Client: What is the target, and where does the binder sit?

Consultant: It is a DUF4892 domain-containing protein from Alphaproteobacteria. The site is mostly helical, with some strand and loop, and mixes nonpolar patches with charged side chains. Every structure and outcome here is a computed prediction, with no binding measurement behind it.

Client: The target sequence is: MGFLGQAALRLKGINQPNSNIARGGKCSLIAAAVAVILTGTLPAQAQMQTGGQSTGAPTRPMSTAMSTTGVTGAATGALSPAYIIGNDRGGYVSDRLRELSQLRASGQRIEIRGRICYSTCTMLLGLPQTCILPNTTFGFHGPSISGKPLAPDRFEHFSKVMAQDYPAPLRSWFMATGRTRITGLYRIKGSEIIRMGVRAC

The starting 75-residue minibinder is: MKLTEYQKYFLNKYISKAKKGKLTEEALMILIAMAYFNPDARKIMKKLLSEENWKKFEKLREKHAPKFEFLKKQQ

This is the structural model for those sequences.
């Protein structure tokens, strides 16, 4: 059940804007570290997204986040009702990106309180207003379409999109390791993610 | 653990940038993470880099290794 490859089976309209090159660095040490390389051949498995469409879509994000219960602060969303995430098995990257954009703009607090947060749910870790519970299991795997491998450039692109706002050590780990599972997951407890600087609820 | 085809592809892509002196800090950190978590990746990098560049890379990996300690129990 869980992270279901079935969600990946319906990805005709992938809404990923297919851009987003990593920023240029200014670190000269990089050139010295890797002067010679082997020819790359591409891995056999990738998943772009998994699980059913479980957005937990905010039903009233705008009205709740903007016009709070009479408490005001010029730019505060801290007193608005939180958007509570329960068990979340992921879904389409494009849908999650839209949700993240709306949540980031509103500043609505986000609380991840389920037992699991898998796949595209983990993208919520990139918002500064997100808090998590230490016992929640966060599950990571690489992007795919319907459980099938992506072309290498698309796999790299969507991996970067998923991980772009993770805490730095988690992002590097995801790009190196976490995305290498396609049908399975790498599981990390919320307590470990909190140790990287993500706020505890 | 063996490298996936995607990991092999990305090693090639990042090294191509490095030959031009344009590897980003982010890409370098990804390579460091690959070497930290995957002994086969580290072995391949050692074979492909000059001794001079390998020594520089290993110093960077040791410097940044503590950042990954929380994730050590991952495969």

Each step changes the reference, the best design so far. What does F10D in the binder's first helix do?

Consultant: It is expected to hurt. F10 lies against target F155, E156 and R179. Aspartate forms a salt bridge with R179, but gives up the ring's packing and puts negative charge beside E156, which probably outweighs the gain.

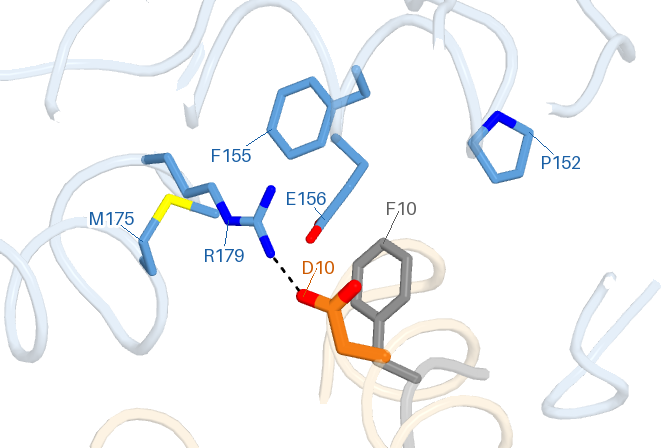
F10D near target F155, E156 and R179, with the old side chain gray, the new one orange and target residues blue. Here and below, any dashes link polar atoms that lie close in one sampled model; a bond that most other predictions lack is treated as absent in the text.

Client: And N12A, in the same helix?

Consultant: The modelled interaction stays about level. Neither side chain keeps contact with the target, so the reference stands.

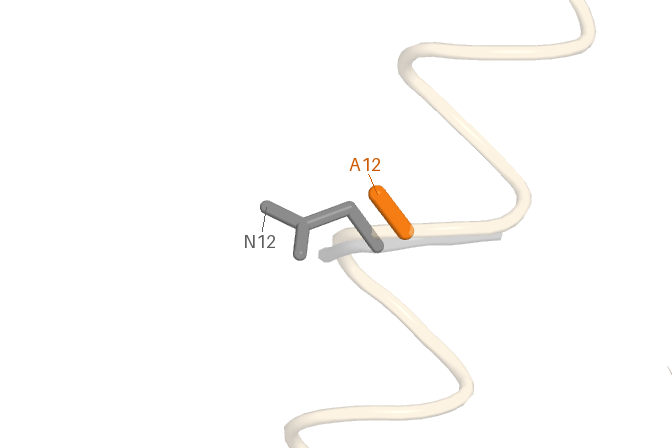
N12A, with no target residue close enough to draw.

Client: What about E25L in helix 2 with F70Y in helix 4?

Consultant: The modelled interaction gets weaker. Position 25 goes from grazing target I30 to resting against V36. Position 70, already on target R195, also reaches E192 and M196. The added contacts don't explain the loss, and neither change can be blamed alone.

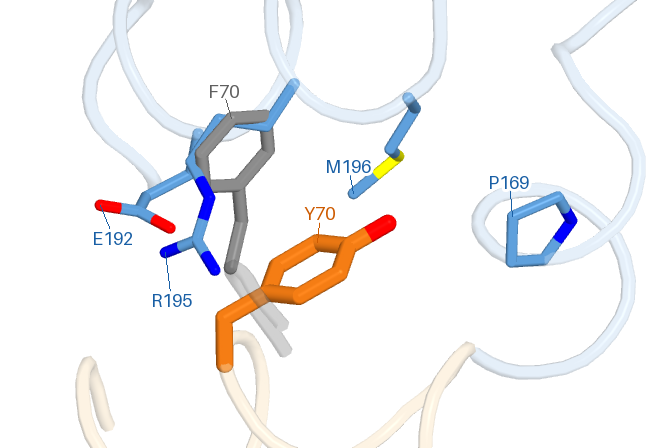
F70Y beside target E192, R195 and M196.

Client: K56E in helix 4 with Q74Y in the tail?

Consultant: This pair is expected to help, and becomes the reference. Position 56 stays clear of the target. Q74 lies against target I188, while tyrosine also covers W173 and R187 and hydrogen-bonds to W173 through its own backbone. The broad ring is a plausible cause, though this step cannot separate the changes.

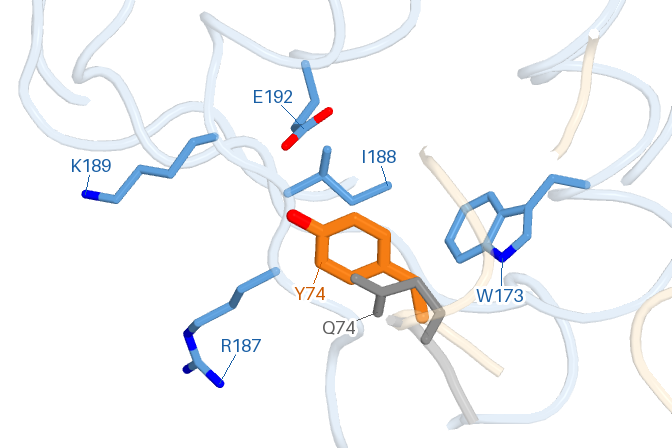
Q74Y among target W173, R187, I188 and E192.

Client: F37I, in helix 2?

Consultant: The modelled interaction gets much weaker. Both residues touch target W173, but a short, branched side chain probably fits that flat ring less well than phenylalanine. The binder also moves, and its Y6 loses target P152.

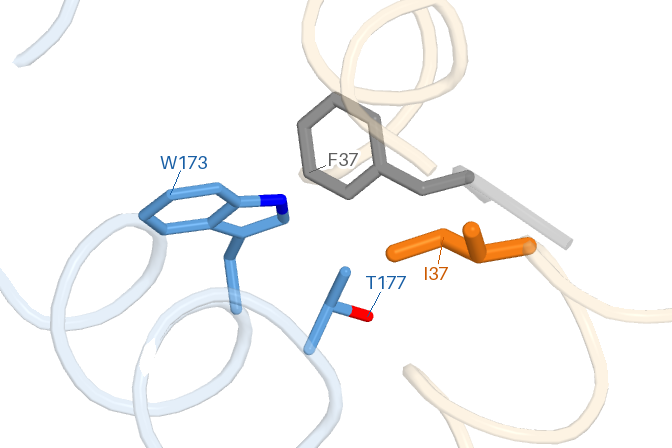
F37I beside target W173 and T177.

Client: F68M with L71I, both in helix 4?

Consultant: They are expected to hurt badly. In the reference, F68 rests on target P169 and S172, and L71 on P169, W173 and M196. Afterwards the binder cannot be placed reliably, so there are no new contacts to interpret. Both replacements are nonpolar, which suggests shape matters at one position or both.

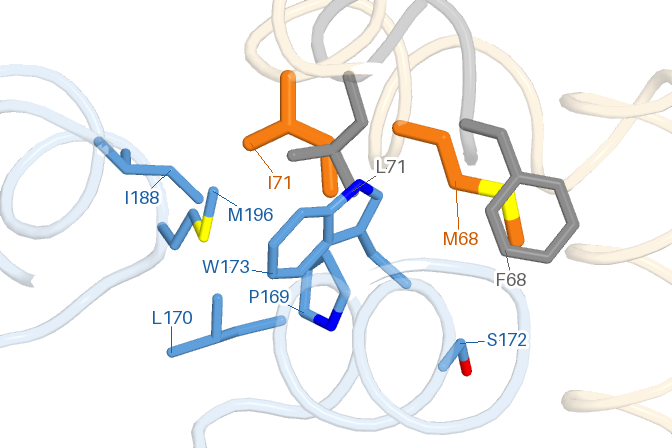
F68M and L71I near target P169, S172, W173 and M196.

Client: Y14F in helix 1 with F68Y?

Consultant: The modelled interaction weakens sharply. Removing Y14's hydroxyl removes its hydrogen bond to target E156, and nearby binder F10 loses target P152, F155 and R179. Y68 keeps the contacts with target P169 and S172. That points toward position 14, although the extra hydroxyl at 68 could contribute.

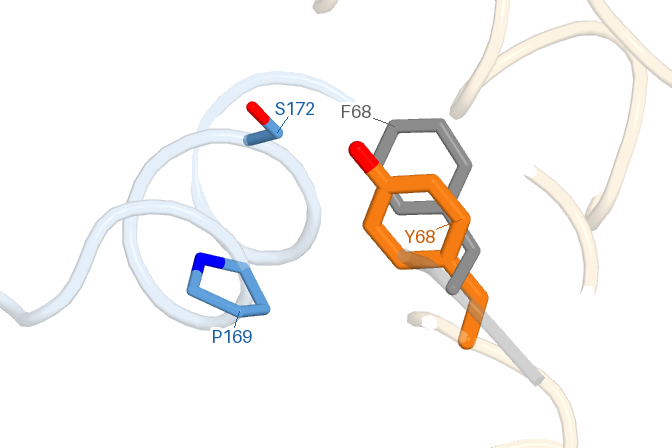
F68Y beside target P169 and S172.

Client: K13Y, in helix 1?

Consultant: It is expected to make little difference. Lysine and tyrosine both only brush target E156. The binder settles differently, gaining contacts with target L4, but there is no net benefit and K13 stays.

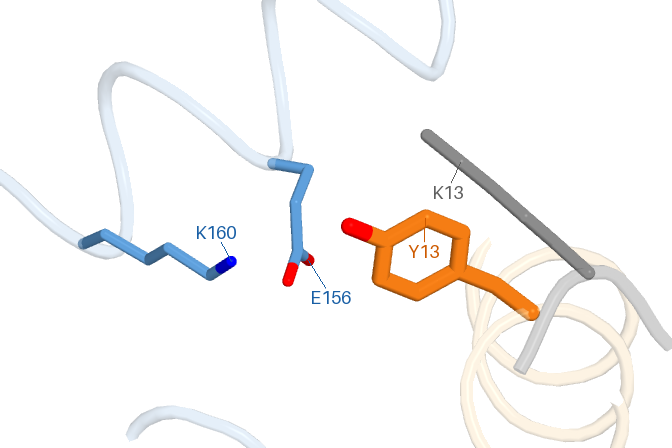
K13Y near target E156 and K160.

Client: K20A, further along that helix?

Consultant: The modelled interaction is essentially unchanged. Lysine only skims target R10 and alanine has no lasting contact, so there seems little to lose. The reference stands.

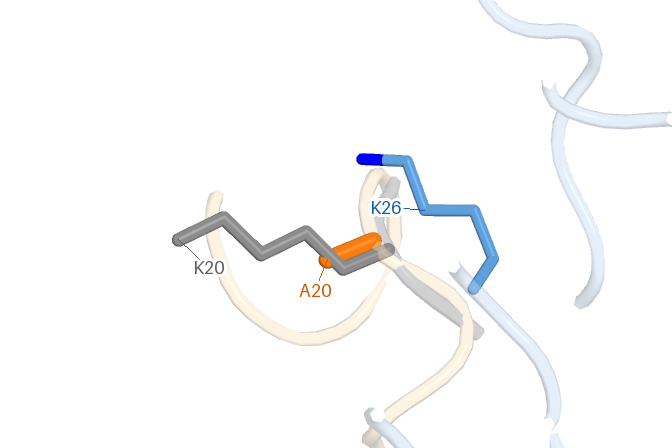
K20A with target K26.

Client: L60Y in helix 4 with Y74K?

Consultant: Expect this pair to hurt a great deal. Position 60 gains a contact with target L4, but K74 gives up tyrosine's hold on target W173, R187 and I188. A flexible, charged side chain is probably a poor substitute for the ring, though L60Y may share the blame.

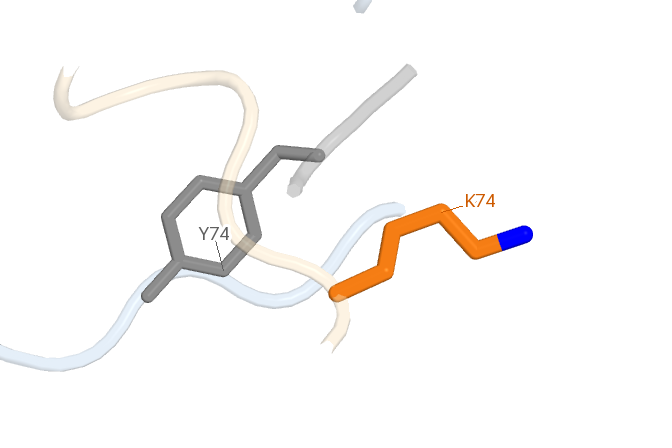
Y74K, with no target residue close enough to draw.

Client: And Y74T alone?

Consultant: The modelled interaction gets weaker. Threonine still touches target I188, but loses R187 and W173, including the backbone hydrogen bond. This isolates position 74 and supports the idea that the ring's reach matters.

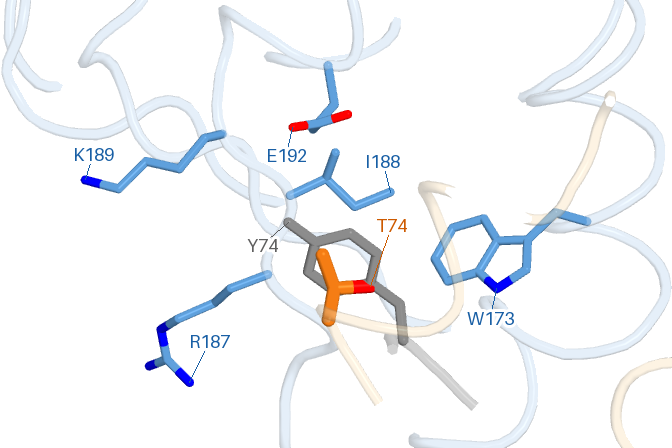
Y74T among target W173, R187 and I188.

Client: M34N, in helix 2?

Consultant: That is expected to hurt. Both residues contact target A176, but a short polar amide likely suits alanine's methyl group less well than methionine does.

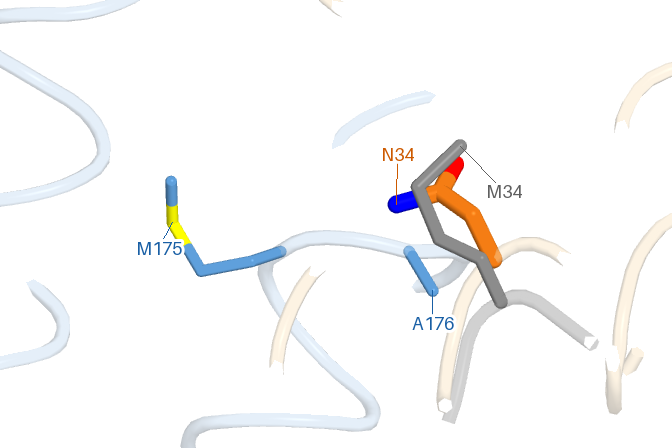
M34N beside target M175 and A176.

Client: What does F70I do?

Consultant: The modelled interaction gets much stronger, making this the new reference. Isoleucine touches target E192, R195 and M196, just as phenylalanine does in the previous reference. The gains lie nearby: binder L71 reaches target L170, Y74 hydrogen-bonds to target E192, and Q75's backbone hydrogen-bonds to target Y186. The smaller side chain may let helix 4 and the tail seat better.

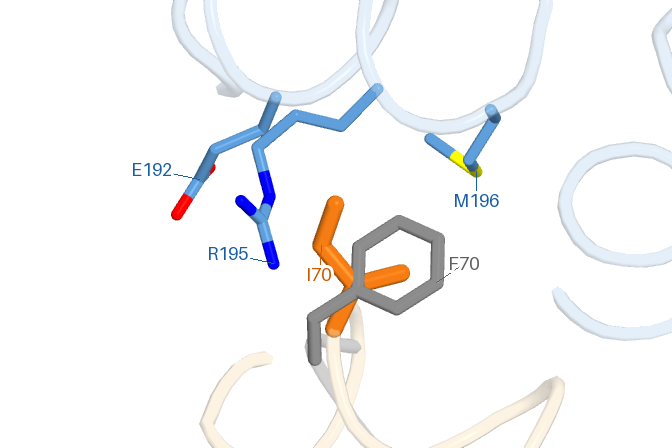
F70I against target E192, R195 and M196.

Client: F68G with L71W?

Consultant: Together they are expected to hurt. Glycine loses target P169 and S172, while tryptophan keeps leucine's contacts with target P169, L170, W173 and M196. The tail also loses its backbone hydrogen bonds to target W173 and Y186. The missing ring, glycine's tendency to loosen helices or tryptophan's bulk could each be responsible.

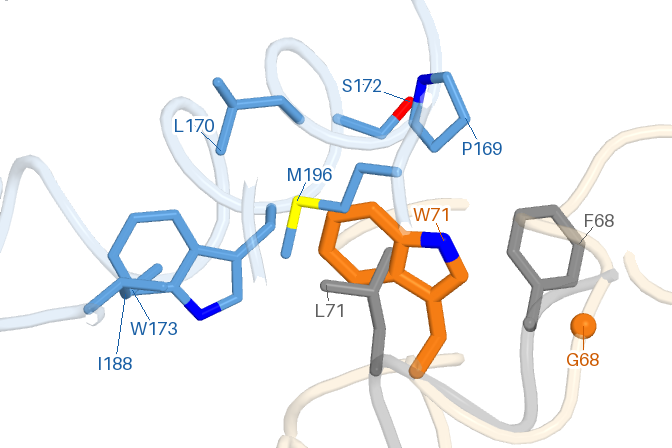
F68G and L71W near target P169, L170, S172, W173 and M196.

Client: T4V, in the loop before helix 1?

Consultant: The modelled interaction gets far weaker. T4 only grazes target T180 and valine has no stable contact, which hardly explains so large a drop. However, binder Q7 loses its hydrogen bond to target A176, and K13 its salt bridge with target D153. Threonine's hydroxyl may cap the start of the helix, something valine cannot do.

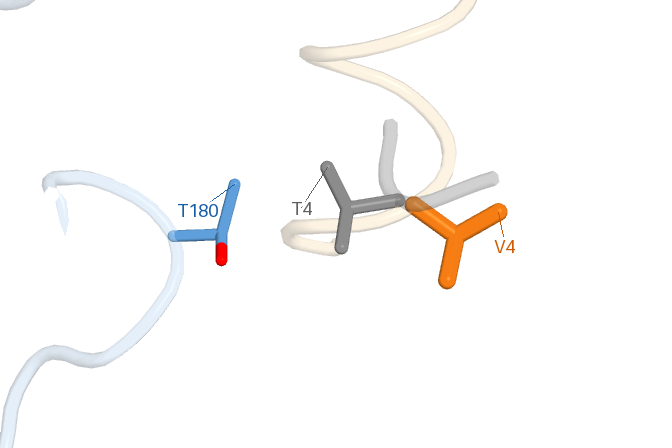
T4V near target T180.

Client: K20Y with M34K?

Consultant: They are expected to hurt severely. Position 20 is off the target before and after. K34 still touches target A176 and adds a hydrogen bond to its backbone, but the binder adopts a different pose. Given M34N, charge at this nonpolar contact is the likelier problem, though K20Y is not tested alone.

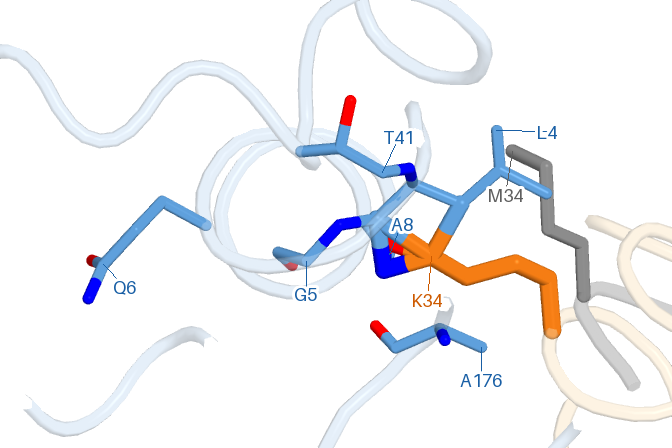
M34K with target L4, A8, T41 and A176.

Client: Which design comes out best?

Consultant: The one carrying K56E, F70I and Q74Y. Its interface is confidently predicted, and its modelled interaction is much stronger than the starting design's.

Its sequence is: MKLTEYQKYFLNKYISKAKKGKLTEEALMILIAMAYFNPDARKIMKKLLSEENWKEFEKLREKHAPKFEILKKYQ

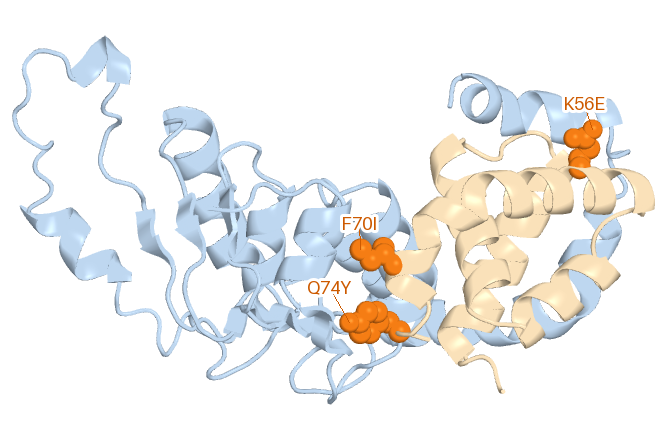
The whole final complex, with the target pale blue, the binder pale orange and side chains that differ from the start as orange spheres.

Client: So what does this target want from a binder?

Consultant: The predictions favor nonpolar packing edged by hydrogen bonds. In helix 1, that means aromatic F10 against target F155, and probably Y14's hydroxyl for target E156. In helix 2, they favor nonpolar M34 on target A176 and aromatic F37 on target W173. Near the tail, they favor compact I70 beside target M196 and Y74 across target W173 and I188. F68 and L71 are worth keeping around target P169, though they are only changed in pairs.

Binder positions 12, 13 and 20 tolerate the single changes tried. The predictions argue against an acid at 10, polar residues at 34, isoleucine at 37, losing the ring at 74, and valine for T4, which matters despite its slight contact with the target.